Biochemist: Which surface does the nanobody cover on this Micromonospora target, a predicted nucleic acid-binding protein with a PIN domain?

The target sequence is MFLDANVLYSRTLRDWICLLALESAYDLRYSEDVLAEWMYRLRRKRPELSEHAIGGQRRKFVAAFPNGMVTGCSPGSVPCPPDPDDRHVLAAALHGGVDVLVTNDRQGREAFPPECVRDHLEVQTADEFLDHVAEASMDLVWRVLARQLDYYRRTRGTGD

The starting nanobody is QVQLVESGGGLVQPGGSLRLSCAASGFTLSDHLSSWVRQAPGEGFEWVSSIWPSGIVRDGDSAKGRFTTSRDDAKNTLYLQMSNLQPEDTGVYYCATLEVEGGRLQLDSWGQGTQVTVSS

Co-folded model of the target and the binder:
Amino acid sequence: MFLDANVLYSRTLRDWICLLALESAYDLRYSEDVLAEWMYRLRRKRPELSEHAIGGQRRKFVAAFPNGMVTGCSPGSVPCPPDPDDRHVLAAALHGGVDVLVTNDRQGREAFPPECVRDHLEVQTADEFLDHVAEASMDLVWRVLARQLDYYRRTRGTGD
Amino acid sequence: QVQLVESGGGLVQPGGSLRLSCAASGFTLSDHLSSWVRQAPGEGFEWVSSIWPSGIVRDGDSAKGRFTTSRDDAKNTLYLQMSNLQPEDTGVYYCATLEVEGGRLQLDSWGQGTQVTVSS
């Protein structure tokens, strides 16, 4: 799956999508242009964050998914969508050969209309994607929860 | 202060019903993966159900067909509606929230629990 920048900007969505990718539920793909757009939005919307903190988020994300970078694509290689700022997302998703493009646009079809995407590429919201993978992820969730509850119960329970 | 408080437990006869509540304070419940777990005396924890930030629910084997998990975002409260309770459902029921921190899933908060006892 390929991530739009507006998914990366949402900490809650980013954290869950990245966790599930690290646990091998799916392959996570992205581009330099999507990272640049994420950083640009973060600087504009969160001016209180230092450049060290902003750069740290980018570095941490790339370090977690070093093989997810899609390179060697050109936004001019696709005729749409009409908004040039969205063409780089579609071009990279298609070049990366992914099955799913995930965007936080509630009206994701309007930003990436069916005539712009090929038959094998699906556009989903982050919520739609998480619903799709939620069943496969519950073994991981349960293992983490059970281990941490046992630890904290033993250290803070009735003997705290 | 971040806090989860369970309530609604008690003594019920086999076949009975209970509704558990988990009130959250100091954080927004719908930003987290929230779970109901239970522990019978002398046993480990058992997963009952989970609700994702999106509102999607996933049930464990013990909950399927008998228990319903929901969340009221306006009240910042998680619910577990239990029906057709049996003695093996006896235990302490906890709510717990998970977050992702530093690329890892971690327990964020959990409560003191509420006792459910199913006995004739």
């Amino acid at each position: 799956m390929f991530l739009d920048a507006n998914v990366l900007y949402s900490r809650t969505l980013r954290d869950w999508i990245c966790l599930l990718a690290l646990e091998s539920a799916y392959d996570l793909r992205y581009s330099e242009d999507v990272l640049a757009e994420w950083m640009y939005r973060l600087r504009r919307k969160r001016p209180e964050l230092s450049e060290h903190a902003i750069g740290g988020q980018r570095r941490k994300f790339v370090a977690a998914f070093p093989n997810g970078m899609v390179t060697g694509c050109s936004p001019g290689s696709v005729p749409c969508p009409p908004d040039p700022d969205d063409r780089h997302v579609l071009a990279a998703a298609l070049h990366g050969g992914v099955d799913v493009l995930v965007t936080n646009d509630r009206q994701g079809r309007e930003a990436f209309p069916p005539e712009c995407v090929r038959d094998h590429l699906e556009v989903q919201t982050a919520d739609e994607f998480l619903d799709h993978v939620a069943e496969a992820s519950m073994d991981l969730v349960w293992r983490v929860l059970a281990r941490q509850l046992d630890y904290y119960r033993r250290t803070r329970g009735t003997g705290d | 202060q971040v806090q989860l408080v369970e309530s609604g437990g008690g003594l019920v006869q086999p076949g009975g019903s209970l509704r558990l509540s988990c009130a959250a304070s100091g954080f927004t419940l719908s930003d987290h993966l929230s779970s109901w777990v239970r522990q019978a005396p002398g046993e480990g924890f058992e997963w009952v159900s989970s609700i994702w930030p999106s509102g999607i629910v996933r049930d464990g084997d013990s909950a399927k067909g008998r228990f319903t998990t929901s969340r009221d975002d306006a009240k910042n409260t998680l619910y577990l509606q239990m029906s057709n309770l049996q003695p093996e459902d006896t235990g302490v029921y906890y709510c717990a929230t998970l977050e992702v921190e530093g690329g890892r899933l971690q327990l964020d908060s959990w409560g003191q629990g509420t006792q459910v006892t199913v006995s004739s």

Structural biologist: A largely nonpolar, helical surface with charged edges, around target W16 and from D131 to R156. Both CDR loops and framework residues cover it, and numbering is sequential along each chain. All structures and outcomes here come from prediction, so real binding may differ.

Biochemist: Binder A96, at the base of CDR3, just grazes target L145. What does A96->S do?

Structural biologist: It ranks worse than the start, with no reliable placement on the target. A hydroxyl may be unwelcome beside that leucine.

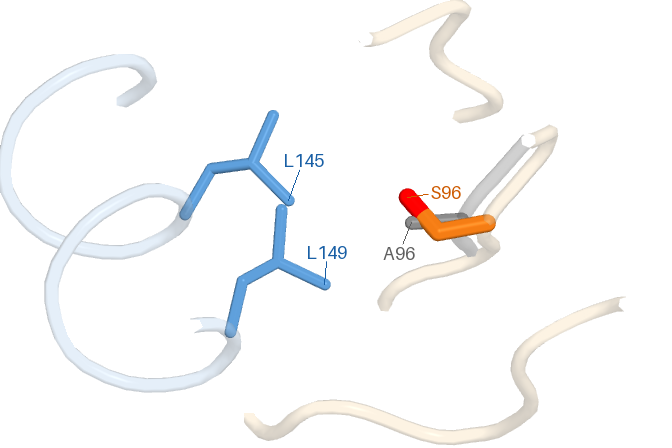
A96->S near target L145 and L149, with the old side chain gray, the new one orange and target residues blue. The close-ups each come from a single predicted structure, whose polar contacts are dashed; the text follows the consensus of the predictions, so the two can differ.

Biochemist: Binder L105 in CDR3 lies against target W16, L19, V141 and V144. What about L105->R?

Structural biologist: That is expected to hurt, and the binding arrangement becomes uncertain. This greasy patch probably needs a nonpolar partner.

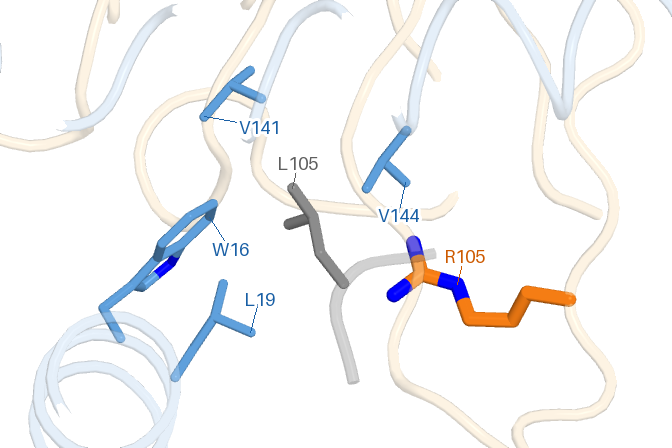
L105->R overlaid on the earlier pose, with target W16, L19, V141 and V144.

Biochemist: And S50->F in CDR2, where the serine has no consistent contact?

Structural biologist: The candidate ranks about the same, so the start stands. The ring reaches target M138, V141, W142 and L145, but extra contact brings no evident gain.

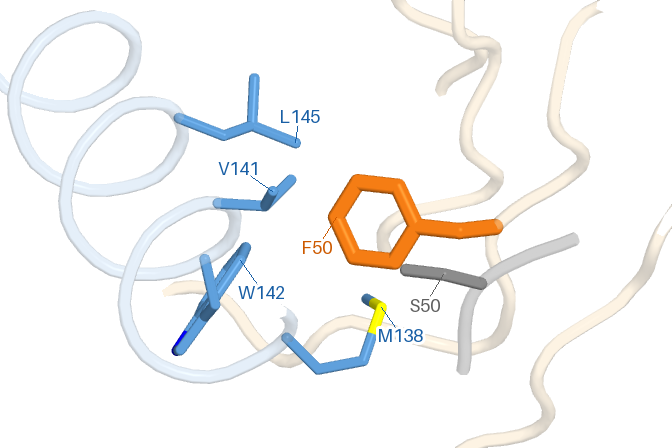
S50->F with target M138, V141, W142 and L145.

Biochemist: Binder S54, also in CDR2, only brushes target D127. How does S54->W fare?

Structural biologist: It ranks better and becomes the best design so far. The tryptophan rests on target L13, W16 and L130, probably covering nonpolar surface that serine cannot reach.

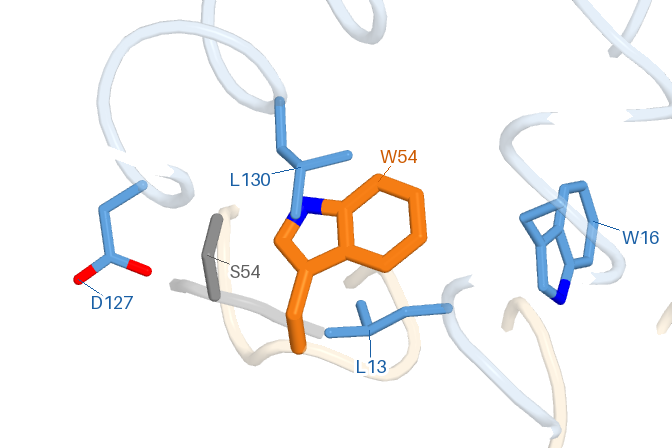
S54->W with target L13, W16, D127 and L130.

Biochemist: With W54 in place, what about L98->R, at a CDR3 leucine touching target L145?

Structural biologist: It ranks far worse, and no dependable complex emerges. Burying a charge against that leucine is a likely cost.

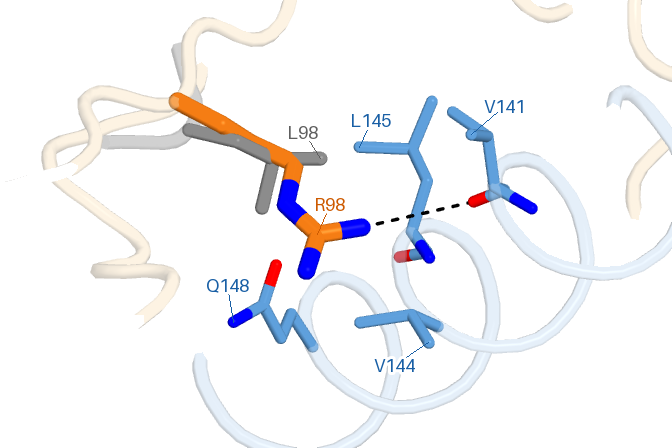
L98->R with target V141, V144, L145 and Q148.

Biochemist: What if L105->G removes the side chain lying on target W16, L19, V141 and V144?

Structural biologist: That should hurt. Glycine holds no stable contact, and although binder L98 now reaches W16, W52 leaves V141 and L107 loses Y152 and its backbone hydrogen bond to Q148. Together with the arginine result, this suggests a need for nonpolar bulk.

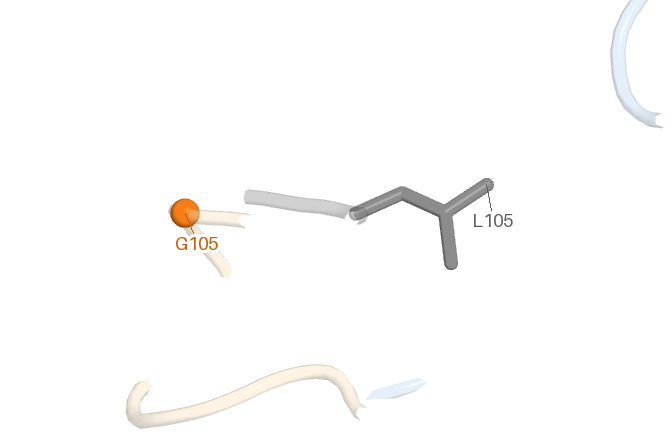
L105->G with the old binder overlaid on the new pose and no target residue near enough to draw.

Biochemist: Take R58->Y/V100->L. In CDR2, R58 forms salt bridges with target D131 and E135, hydrogen bonds to D131's backbone and touches M138. In CDR3, V100 meets D15, W16 and L19.

Structural biologist: The pair ranks worse. Tyrosine keeps the hydrogen bond and lies along D131, A134, E135 and M138, while leucine keeps valine's partners. Losing the salt bridges may matter, but neither swap can be blamed separately.

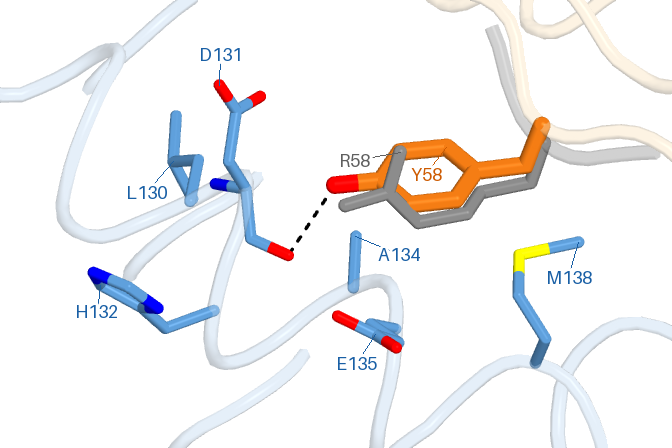
R58->Y with target residues including D131, A134, E135 and M138.

Biochemist: Binder L107 in CDR3 touches target Q148 and Y152, and its backbone hydrogen bonds to Q148. What comes of L107->K?

Structural biologist: Little change in rank, so leucine stays. Lysine has no lasting contact, and binder W52 and L105 lose some packing. New hydrogen bonds, from W52 to target S137 and W54 to L130's backbone, may compensate.

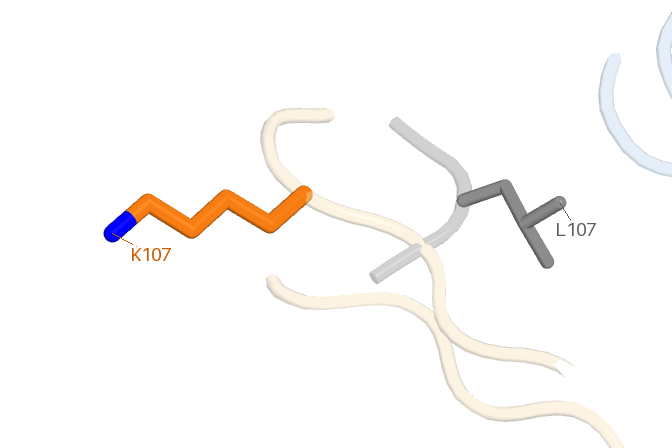
L107->K with the old binder overlaid on the new pose and no target residue within drawing range.

Biochemist: And W52->D? That CDR2 tryptophan spans target W16, A134, M138 and V141.

Structural biologist: It is expected to hurt badly, leaving no trustworthy pose. A small, charged group presumably cannot replace a broad ring on this nonpolar surface.

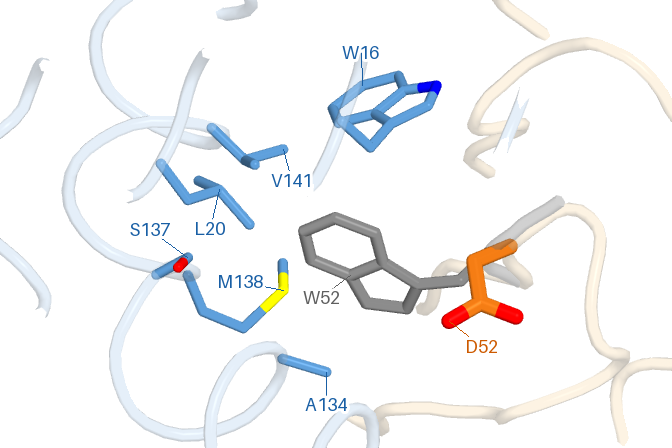
W52->D overlaid on the earlier pose, with target residues including W16, A134, M138 and V141.

Biochemist: What about L33->S/V100->I? L33 in CDR1 contacts target W16 and V141, and V100 contacts D15, W16 and L19.

Structural biologist: This candidate ranks better, and both swaps join W54 in the best design so far. Serine keeps only W16, and isoleucine keeps valine's partners. Binder L98 gains V141, and W52 hydrogen bonds to S137. The neighbors may settle more comfortably, though the credit cannot be divided.

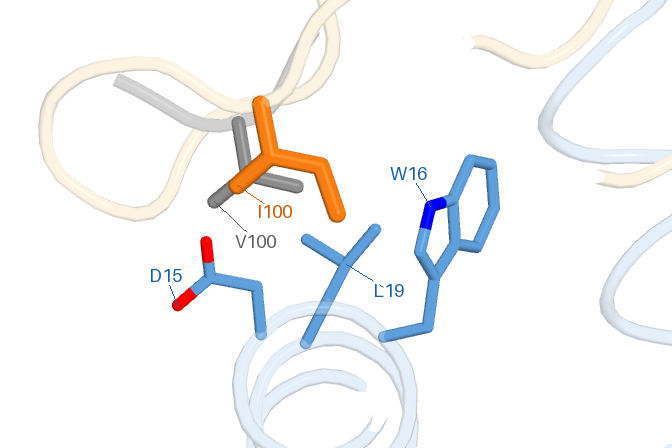
V100->I with target D15, W16 and L19.

Biochemist: Binder G103 in CDR3 makes glancing contact with target L19. How about G103->D?

Structural biologist: Far worse in rank, with no convincing docked arrangement. So slight a contact explains little, but the loop may need glycine's flexibility.

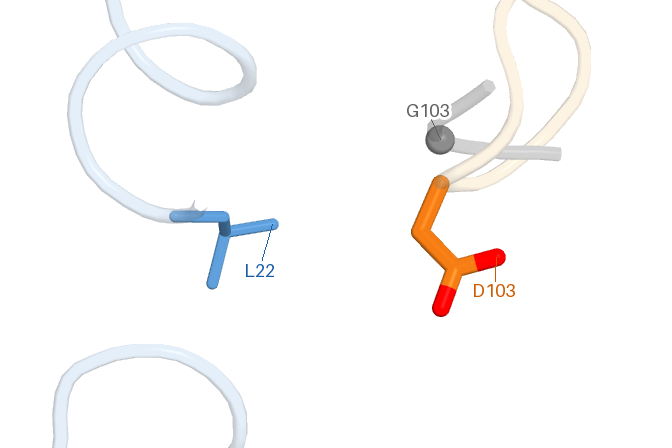
G103->D beside target L22.

Biochemist: Consider R58->L/I100->V. R58 has its salt bridge and backbone hydrogen bond to target D131 and touches M138, while I100 sits on D15, W16 and L19.

Structural biologist: Together they are expected to hurt greatly, and the pose becomes unreliable. Leucine cannot pair with the aspartate, a plausible cause, but the return to valine may contribute.

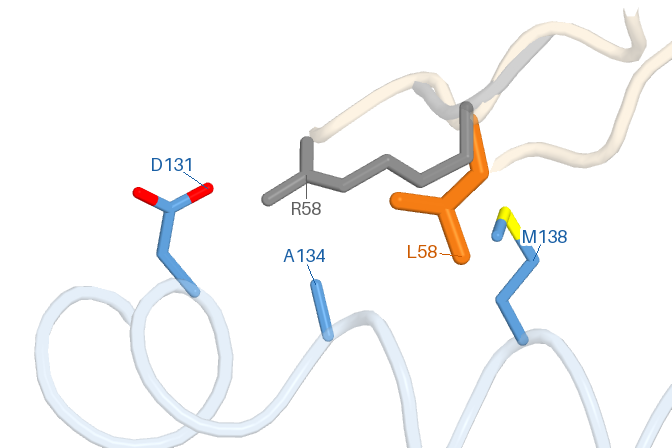
R58->L overlaid on the earlier pose, with target D131, A134 and M138.

Biochemist: What does S50->F do in this background, where the serine skims target V141?

Structural biologist: Here it ranks far worse. The ring meets target W16, M138 and V141, and binder S33 hydrogen bonds to W16, but W52 loses M138, V141 and its bond to S137. Phenylalanine apparently competes with W52 now, whereas the starting interface could accommodate it.

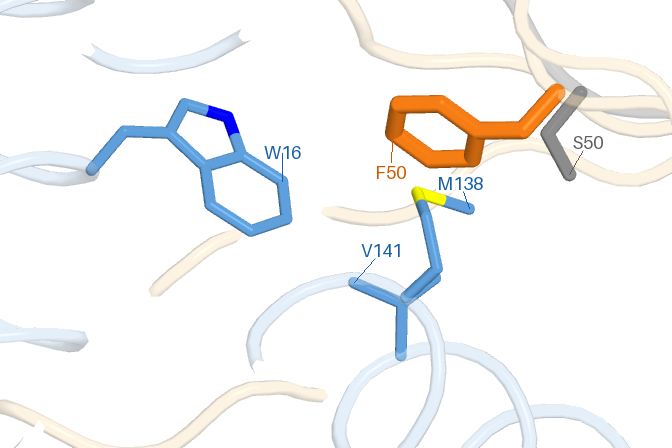
S50->F with target W16, M138 and V141.

Biochemist: Binder I56 in CDR2 lightly touches target L130 and D131. And I56->M?

Structural biologist: That is expected to help, and it enters the best design so far. Methionine settles against D131 and A134, perhaps because an unbranched chain follows the helix better. The gain comes despite losing the hydrogen bonds from binder W52 to S137 and R58 to D131's backbone.

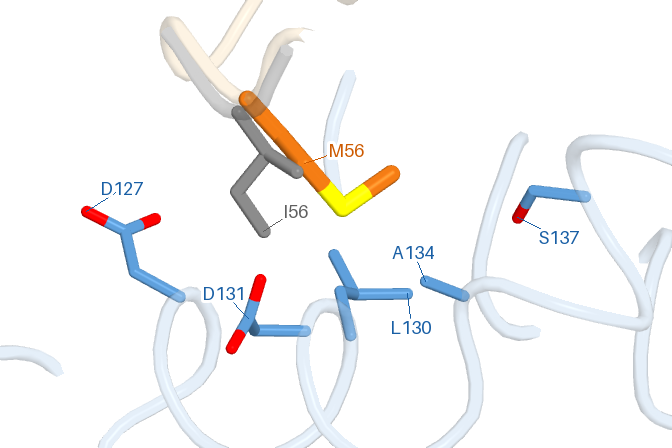
I56->M with target D127, L130, D131, A134 and S137.

Biochemist: What about H32->F in CDR1, where histidine has no regular target partner?

Structural biologist: The ranking is essentially unchanged, and histidine stays. Phenylalanine finds no partner either, which probably explains it.

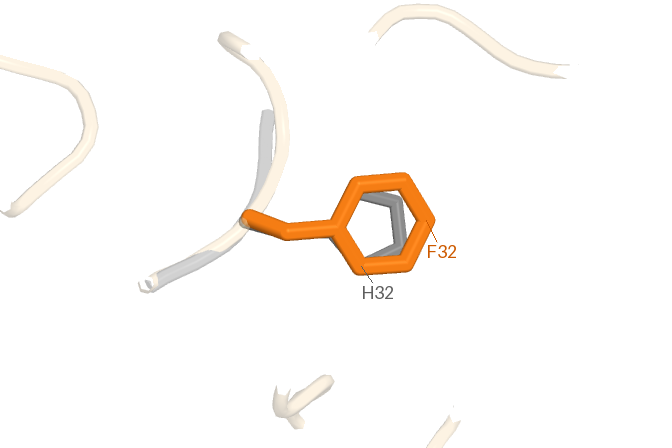
H32->F with no target residue close enough to show.

Biochemist: Binder W52 now covers target W16, S137, M138 and V141. What happens with W52->R?

Structural biologist: It ranks far worse and has no well-defined placement. As with aspartate, a charged side chain seems a poor substitute for the ring.

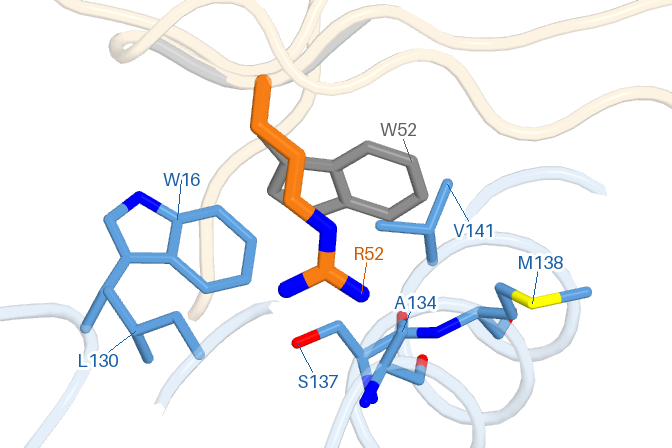
W52->R overlaid on the earlier pose, with target residues including W16, S137, M138 and V141.

Biochemist: Which design is best overall?

Structural biologist: The one carrying L33->S/S54->W/I56->M/V100->I. It ranks far better than the start, with moderate confidence in its predicted interface.

Its sequence is QVQLVESGGGLVQPGGSLRLSCAASGFTLSDHSSSWVRQAPGEGFEWVSSIWPWGMVRDGDSAKGRFTTSRDDAKNTLYLQMSNLQPEDTGVYYCATLEIEGGRLQLDSWGQGTQVTVSS

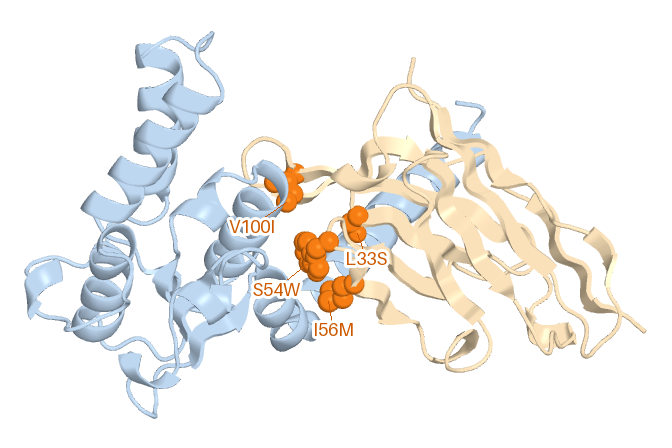
The final complex, with the target pale blue, the binder pale orange and side chains that differ from the start as orange spheres.

Biochemist: So what does this target want from a binder?

Structural biologist: The predictions favor nonpolar cover around target W16 and V141: tryptophans at binder positions 52 and 54, and leucines at 98 and 105. Methionine suits 56, and serine at 33 with isoleucine at 100 is favored as a pair. Arginine at 58 seems worth keeping opposite target D131, although it is never swapped alone. Binder framework residues V37, F45, W47 and W110 cover the stretch from target M138 to R156, with their alternatives untested.

The predictions argue against charge at binder 52, 98, 103 or 105, stripping the side chain from 105, serine at 96, and a bulky ring at 50, which is neutral at best. Added packing appears most useful where it reaches uncovered surface without displacing a well-seated neighbor.